Scientist: The target is a bacterial KOW domain-containing protein: MYLIHAAPKKIKLILNILKKVEELKVYETKLPDYLFVNVDPSRFLPEEFVTAARIEYFKGSYTTFLKDAGRISELIKKEIYPPGTPVRIVGGRYEGFSGIVKGMSGEKYNVEVSVWGAILRAECPPSEVKKTEARF

The starting nanobody, numbered sequentially along its chain, is: QVQLQESGGGLVQPGGSLRLSCAASGFFFSIVDMRWYRQAPGEEREFVAFISSWGGTTNYADSVKGRFTISRDNGKNTLYLQMNSLKPEDTAVYFCVAEFYGRIFSWGQGTQVTVSS

Modelled complex:
């Protein structure tokens, strides 16, 4: 498949042109700056759109793209605590202790947890940590 | 699952060079904007560099401009930071960061860079 990435206004114009081309199957996304087509769209577009857009062969499937984009879109709705964020552990083995986010491993936080004067490293899913220093 | 894995950190003398890599998996790398951040002990994290999903737009913090180069290989799902003319003030943990529509959705685990004589 071919990915078309451009400014949302350009995507609307490109979509209007490509929808009239019988040889093309256009796959709309919920993302305002992306379209997919089954064949290379470059020969069906005015050159000004070809040069203003990113048009590339997309190796993945359209279905897999939608699933992945949908998952990322849900992830960006949630607050991600950056390294250095003070947290309280609100679930799991270290529930009730305080810690500092040190980064992420996969989708879990790496947390430096303070346990009765000892410093421990823990991997905590986001559901088990809560930011404690909101303003500073 | 989304994963960012940094590598290439280490100990280097002032004036030296390092190349950091960030291997990405669990998402389509080519649709995601990428950043490098760093954090020294006792300091707030600092923006280092940005690269757009298609690689055509880059931006740097003033403190690293002209010395550091961000790049990406969308075929290998890898982000890079070439760091030249390293200074002791560049000592930090370096994080790769994934961003979609201006919103961060993942941080790496970090890689330590230490610049010391």
């Amino acid at each position: 498949m071919y990915l078309i990435h451009a400014a949302p206004k350009k995507i609307k114009l490109i979509l209007n042109i490509l929808k009239k081309v019988e040889e093309l199957k256009v796959y709309e996304t919920k993302l305002p700056d992306y379209l997919f087509v089954n064949v290379d769209p470059s020969r069906f577009l005015p050159e000004e759109f070809v040069t203003a857009a990113r048009i590339e062969y997309f190796k993945g499937s359209y279905t897999t793209f939608l699933k992945d984009a949908g998952r990322i879109s849900e992830l960006i709705k949630k607050e991600i605590y950056p390294p250095g964020t003070p947290v309280r552990i609100v679930g799991g083995r270290y529930e009730g202790f305080s810690g500092i986010v040190k980064g992420m491993s996969g989708e879990k936080y790496n947390v430096e947890v303070s346990v009765w004067g000892a410093i421990l490293r823990a991997e905590c899913p986001p559901s088990e940590v809560k930011k404690t220093e909101a303003r500073f | 699952q989304v994963q960012l894995q940094e590598s290439g950190g280490g100990l280097v003398q002032p004036g030296g060079s390092l190349r950091l890599s960030c291997a990405a998996s669990g998402f389509f790398f080519s649709i995601v904007d990428m950043r490098w951040y760093r954090q020294a002990p006792g300091e707030e994290r600092e923006f280092v560099a940005f690269i757009s999903s298609w690689g055509g737009t880059t931006n740097y913090a003033d403190s690293v401009k002209g010395r550091f180069t961000i790049s990406r290989d969308n075929g290998k799902n890898t982000l890079y930071l070439q760091m030249n003319s390293l200074k002791p003030e560049d000592t930090a943990v370096y994080f790769c960061v994934a961003e979609f529509y201006g919103r961060i959705f993942s941080w790496g685990q970090g890689t330590q860079v230490t610049v010391s004589s």

Colleague: Every structure and outcome here reflects a prediction model's view of the interface, not a laboratory measurement.

Scientist: The first candidate combines F28L in CDR1 with S53Q in CDR2. The binder's F28 rests against target F58, G60, T64, F65 and D68, while S53 grazes H5, Y34 and R54. Tell me what the pair does to predicted affinity.

Colleague: It raises it, so this becomes the reference, the design to beat. L28 keeps target F58, F65 and D68, and Q53 hydrogen-bonds to H5 and Y34. Leucine may fit more easily, and glutamine reaches farther than serine, but their contributions aren't separated.

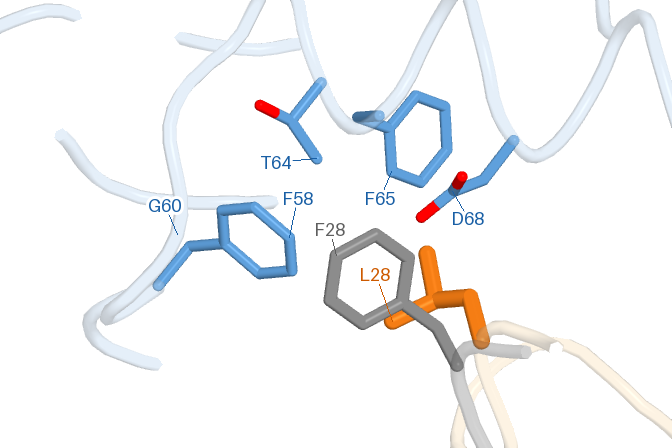
F28L beside target F58, F65 and D68, with the old side chain gray, the new one orange and target residues blue. Each close-up shows one of several predicted models, with close polar atoms joined by dashes; the text follows the consensus of the predictions, so the two can differ.

Scientist: Imagine the reference with L28W and, in CDR2, W54H. L28 meets that same patch, while W54 lies against target L3, H5, R54 and E56, its backbone bonding to R54. How does affinity compare?

Colleague: It is predicted to be far lower, with no reliable binding arrangement. Tryptophan may crowd position 28, or histidine may cover too little at 54.

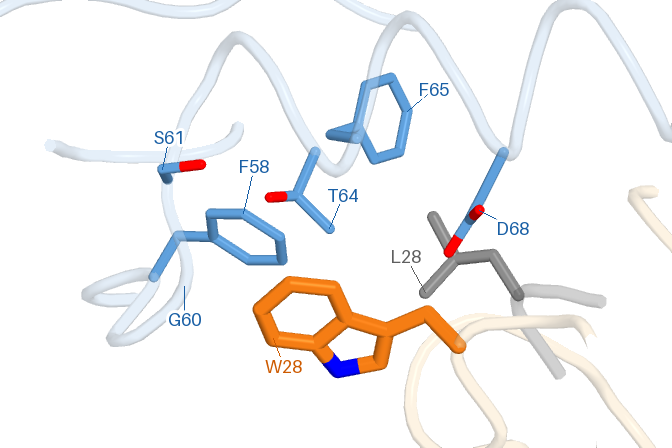
L28W near target F58, F65 and D68.

Scientist: What is your verdict on Y101S with F105W, both in CDR3? Y101 touches target L31 and P32 and hydrogen-bonds to D33. F105 sits on the helix bearing I72, L75 and I76.

Colleague: A major predicted hindrance, and the binder cannot be placed with confidence. Serine gives up tyrosine's ring and reach, while tryptophan may be too large for the helix surface. Either could be responsible.

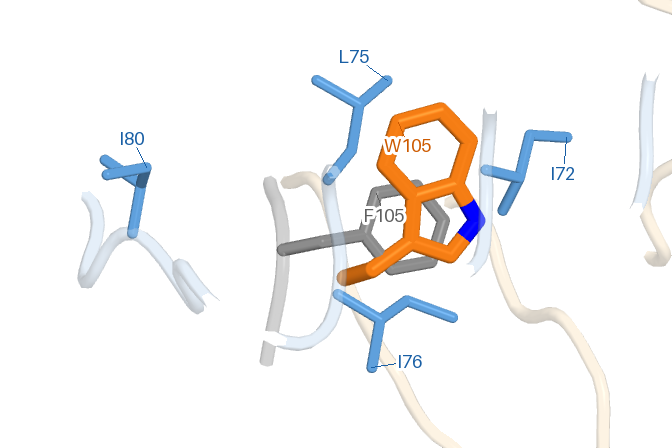
F105W by target I72, L75 and I76.

Scientist: Also in CDR3, R103 leans on target I76 and hydrogen-bonds to its backbone, while S106 skims M104. Does R103Y with S106K help or hurt?

Colleague: It hurts badly in the prediction. Y103 touches target I76, K78 and P126, and K106 finds no lasting partner. The binder shifts, and its framework residues R45 and F95 lose target P82 and P83. That may contribute, though neither replacement is isolated.

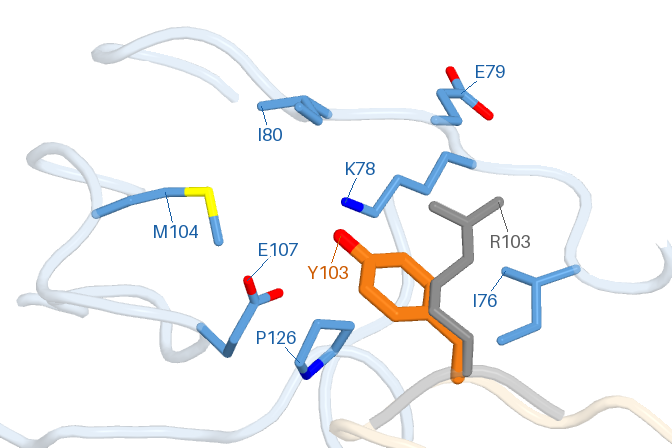
R103Y near target I76, K78 and P126, with the old binder overlaid on the new pose.

Scientist: Would R103W alone, replacing that same arginine on target I76, bind less well than the reference?

Colleague: No, about as well by prediction, so the reference stays. W103 spreads across target I76, K78, E79, I80 and P126 and hydrogen-bonds to E107. The binder again shifts and loses those proline contacts, but the broader packing may compensate.

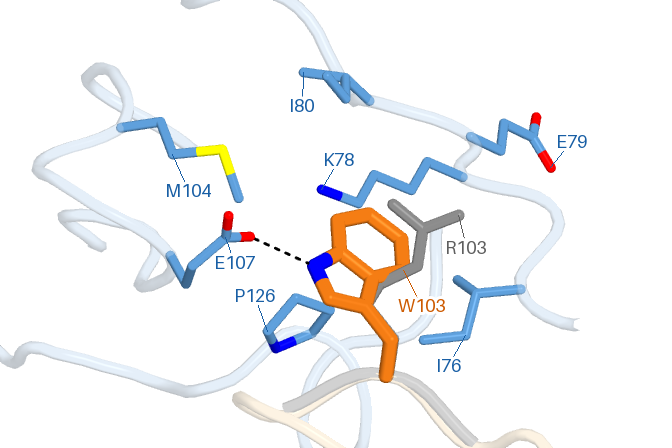
R103W among target I76, I80, E107 and P126, with the old binder overlaid on the new pose.

Scientist: Tell me what R103K does, at the arginine that bonds to the target's I76 backbone.

Colleague: It raises predicted affinity and joins the reference. K103 still touches I76, but without the hydrogen bond, so that bond seems dispensable. A slimmer positive side chain may sit more comfortably, though the contacts don't explain the gain.

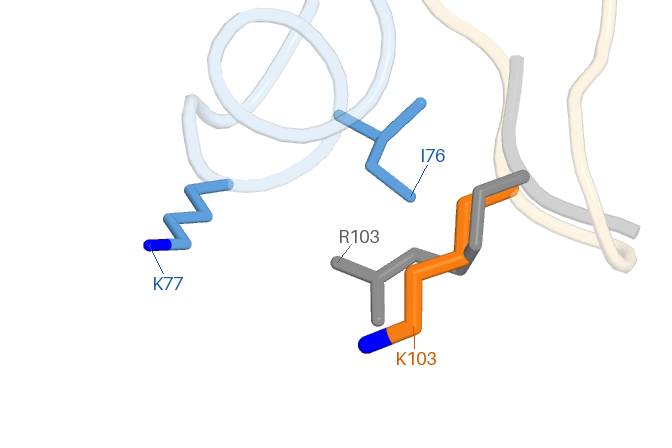
R103K beside target I76 and K77.

Scientist: Imagine changing only F100Y, where the CDR3 phenylalanine nestles against target L31, I72 and I76. How does affinity compare?

Colleague: It is predicted to be comparable, and we keep F100. Tyrosine retains those partners, adds P32 and hydrogen-bonds to D33. Losses elsewhere, including binder F27 against target I72, may offset that.

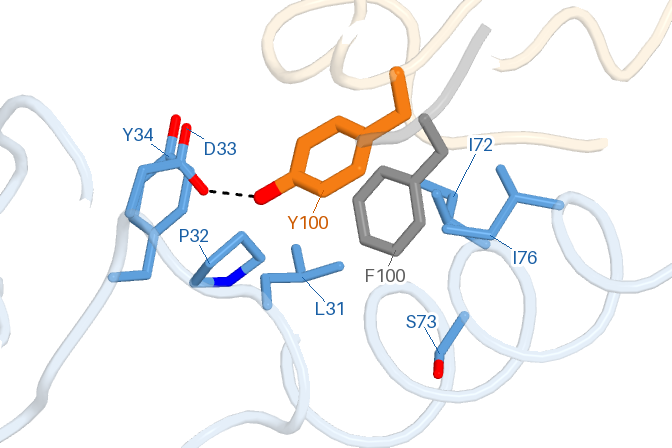
F100Y among target L31, D33, I72 and I76.

Scientist: And your verdict on F100Y, at that same hydrophobic patch, together with V32R? V32, in CDR1, only brushes target I72.

Colleague: A severe predicted hindrance, with no dependable pose. Since F100Y alone is neutral, V32R is the likely cause. A long, charged side chain probably fits poorly beside this nonpolar surface.

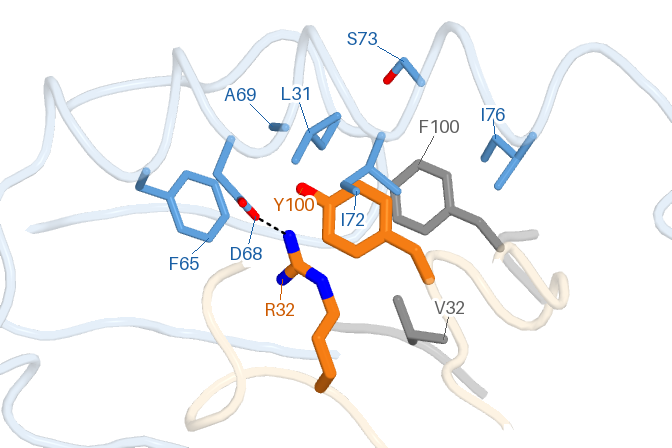
F100Y and V32R near target L31, I72 and I76.

Scientist: Does W54L help or hurt? In this reference, W54 contacts target H5, R54 and E56 and hydrogen-bonds to H5, Y34 and R54.

Colleague: It is predicted to hurt. L54 touches only target R54. Leucine lacks both the broad ring and its NH donor, so hydrophobicity alone seems insufficient on these strands.

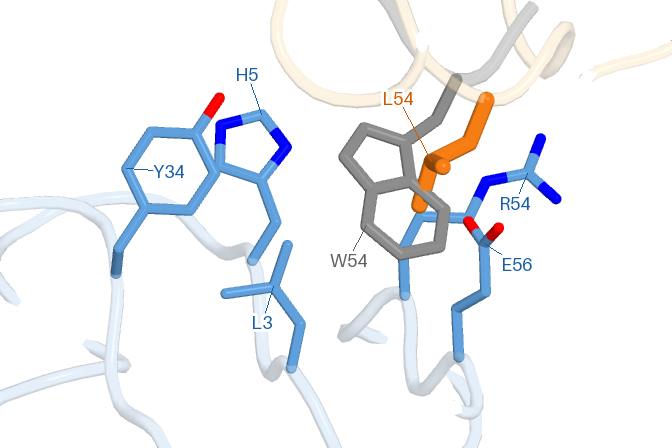
W54L facing target H5, Y34, R54 and E56.

Scientist: Would K103E, replacing the lysine against target I76, bind less well?

Colleague: Yes, far less well by prediction, and no convincing pose emerges. Neutral tryptophan is tolerated here, so positive charge doesn't seem essential. The negative charge may be the trouble, perhaps because the end of the target's helix disfavors it.

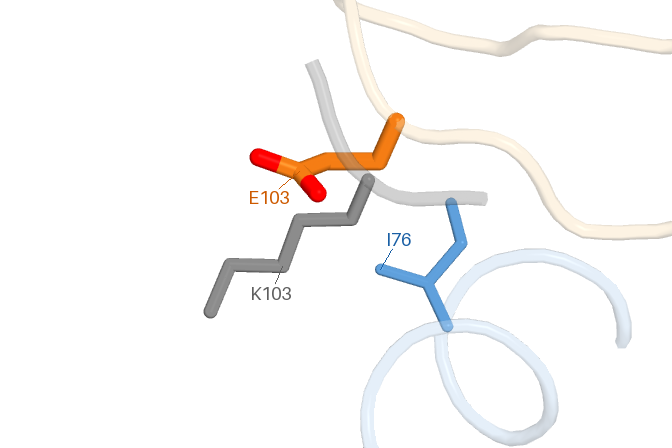
K103E next to target I76.

Scientist: Tell me what Q53S with F100Y does. Q53 hydrogen-bonds to target H5 and Y34, and F100 contacts L31, I72 and I76.

Colleague: Predicted affinity is about unchanged, so neither is adopted. S53 makes only glancing contact, while Y100 again bonds to target D33. Since F100Y alone is also neutral, glutamine's hydrogen bonds appear to matter little, at least alongside Y100.

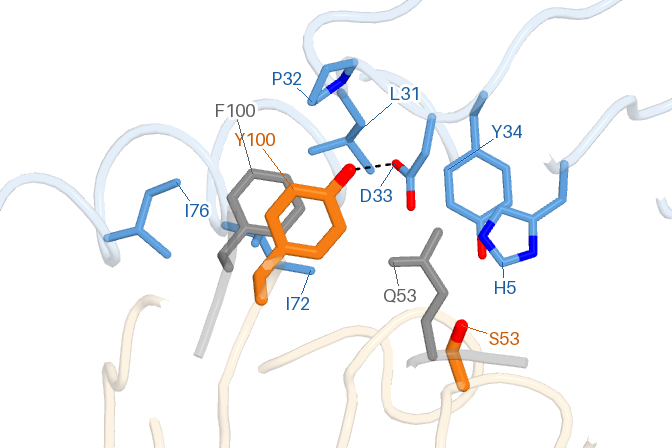
F100Y and Q53S with target H5, Y34, L31 and D33.

Scientist: Imagine Y101I, replacing the tyrosine that touches target L31 and P32 and bonds to D33. How does it compare?

Colleague: Predicted affinity is much lower. I101 meets target Y34 and I76 instead, and the binder's L28, I31 and W54 each lose some packing. Tyrosine's hold on the D33 loop may help seat the whole binder.

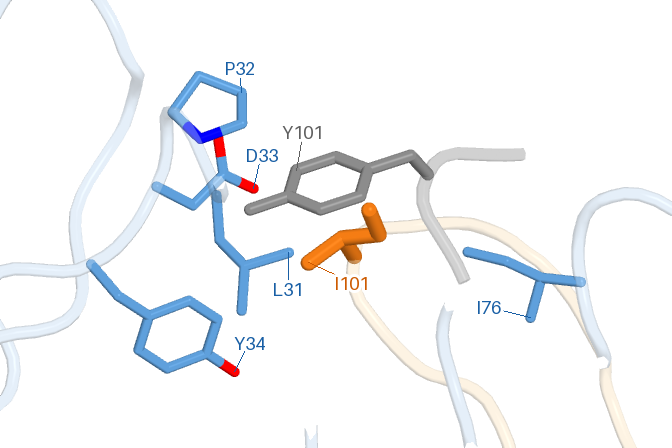
Y101I near target L31, D33, Y34 and I76.

Scientist: What is your verdict on I104N with F105R in CDR3? I104 grazes target I80, and F105 covers I72, L75 and I76.

Colleague: A large predicted hindrance, leaving the binding mode uncertain. Both trade nonpolar side chains for polar ones. Arginine seems ill suited to that greasy helix face, but asparagine could share the blame.

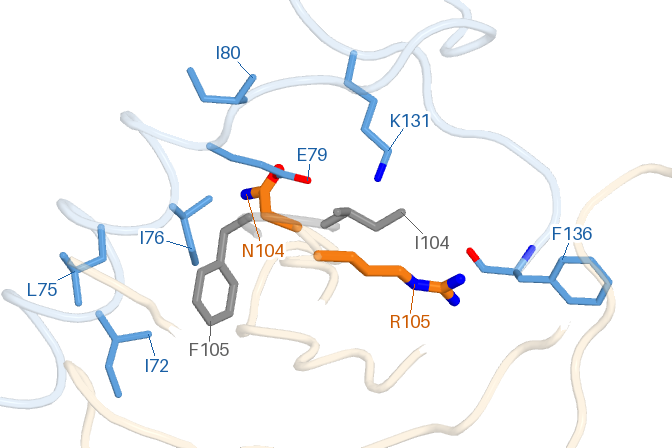
F105R and I104N near target I72, L75, I76 and I80.

Scientist: Does Y101V help or hurt, at the tyrosine contacting target L31, P32 and D33?

Colleague: It hurts greatly in the prediction. V101 scarcely reaches target L31, D33 or I76, and the binder's F27 and I31 lose I72. Like isoleucine, valine has neither a ring nor a hydroxyl, which probably explains their shared result.

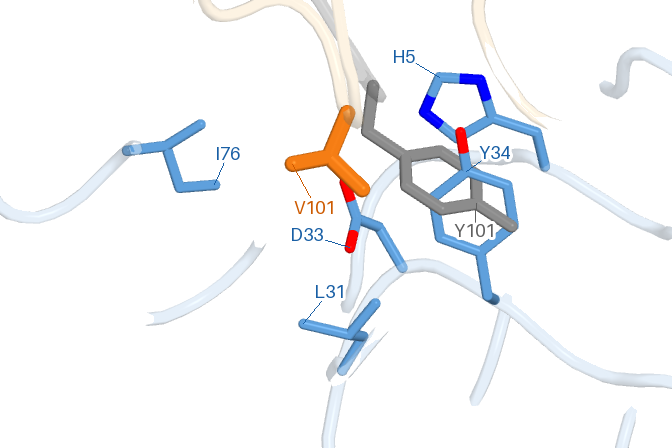
Y101V near target L31, D33 and I76, with the old binder overlaid on the new pose.

Scientist: Would W54V bind less well? The tryptophan engages target H5, Y34, R54 and E56.

Colleague: Yes, that is the prediction. Like leucine, valine keeps only target R54, again suggesting that a small aliphatic group cannot span this surface.

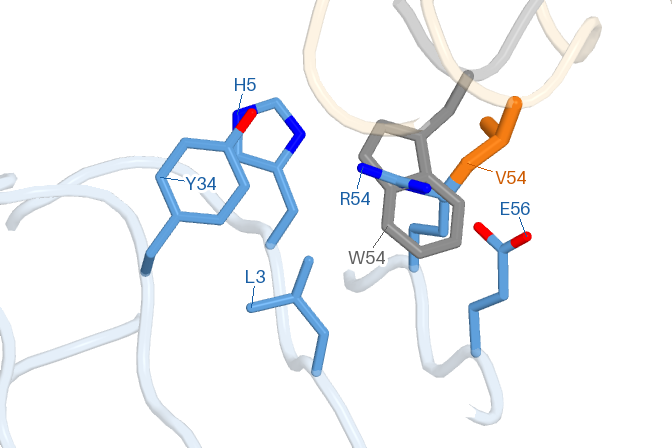
W54V facing target H5, Y34, R54 and E56.

Scientist: Tell me what S30V does in CDR1, where the serine lightly touches target Y34.

Colleague: It raises predicted affinity and enters the reference. V30 has no persistent target contact, and the hydrogen bonds from Q53 to target H5 and from W54's backbone to target R54 disappear. The contacts don't explain the gain, though valine might favor a useful loop shape.

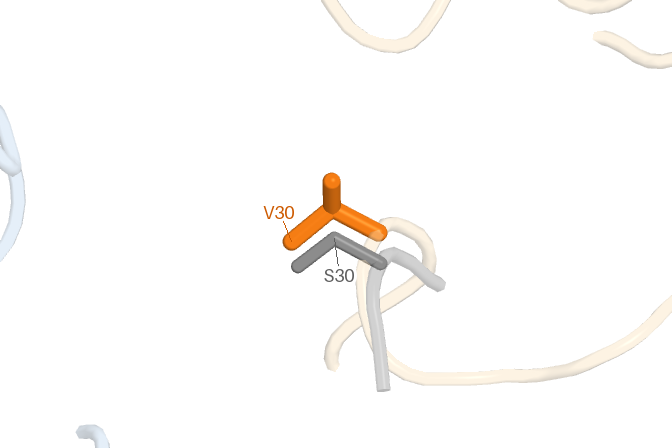
S30V, with no target residue close enough to be drawn.

Scientist: Imagine W54E with F100Y. W54 now lies on target L3, R54 and E56 and bonds to Y34, while F100 meets L31, I72 and I76. How does affinity compare?

Colleague: It is predicted to fall sharply. E54 hardly touches target R54, while Y100 keeps its packing and bonds to D33. F100Y is neutral in the earlier reference, so W54E is the likelier culprit. It removes the ring and puts a negative charge near target E56.

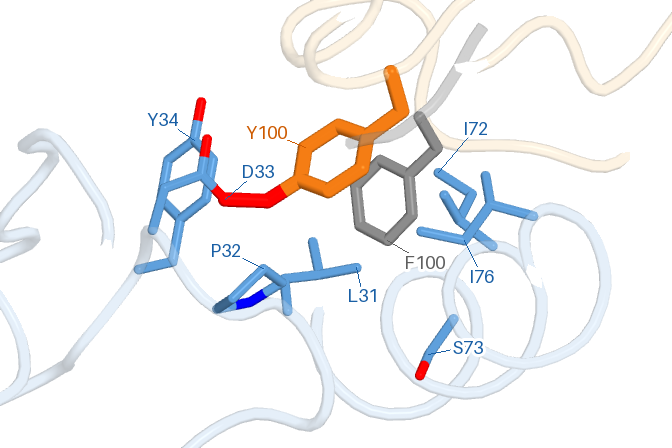
F100Y among target L31, D33, Y34, I72 and I76.

Scientist: And your verdict on Y101W? Here Y101 contacts target L31 and D33 and hydrogen-bonds to the latter.

Colleague: A strong predicted hindrance. W101 touches target L31 and I76 but loses D33. An aromatic ring apparently isn't enough, and tyrosine's shape and hydroxyl seem to matter.

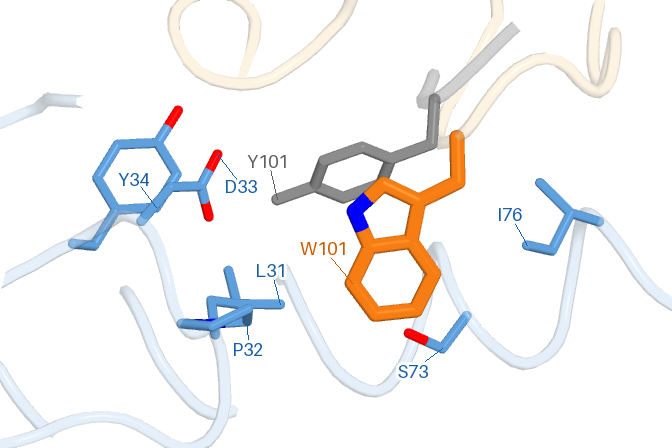
Y101W near target L31, D33 and I76.

Scientist: Which design comes out best overall?

Colleague: The one carrying F28L, S30V, S53Q and R103K, which has a confidently modelled interface and is predicted to bind far better than the start: QVQLQESGGGLVQPGGSLRLSCAASGFLFVIVDMRWYRQAPGEEREFVAFISQWGGTTNYADSVKGRFTISRDNGKNTLYLQMNSLKPEDTAVYFCVAEFYGKIFSWGQGTQVTVSS

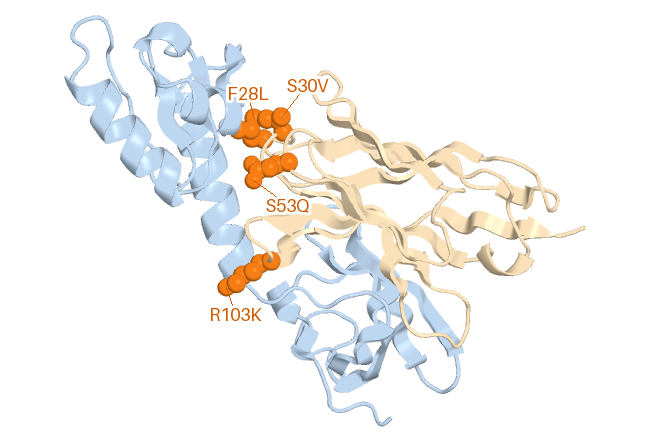
The whole final complex, with the target pale blue, the binder pale orange and the changed side chains as orange spheres.

Scientist: What does this target want from a binder?

Colleague: The predictions favor nonpolar cover for its helical surface, with binder F27, L28 and I31 around target F65 to I72, and F100 and F105 around I72 to I76. They favor tyrosine at 101, bonding to target D33, and tryptophan at 54, spanning the strands by Y34, R54 and E56. Lysine does best at 103 and valine beats serine at 30, while 53 seems flexible and 100 accepts tyrosine.

The framework also takes part, though its main contacts are never varied here. Binder R45, F95 and W107 meet the target's P82 and P83 loop, and G108 and Q109 pair with the backbone of target M104.

The predictions argue against isoleucine, valine or tryptophan at 101, smaller aliphatic residues at 54 and glutamate at 103. Arginine at 32 and glutamate at 54 probably hurt too. Extra hydrogen bonds alone don't reliably improve predicted binding.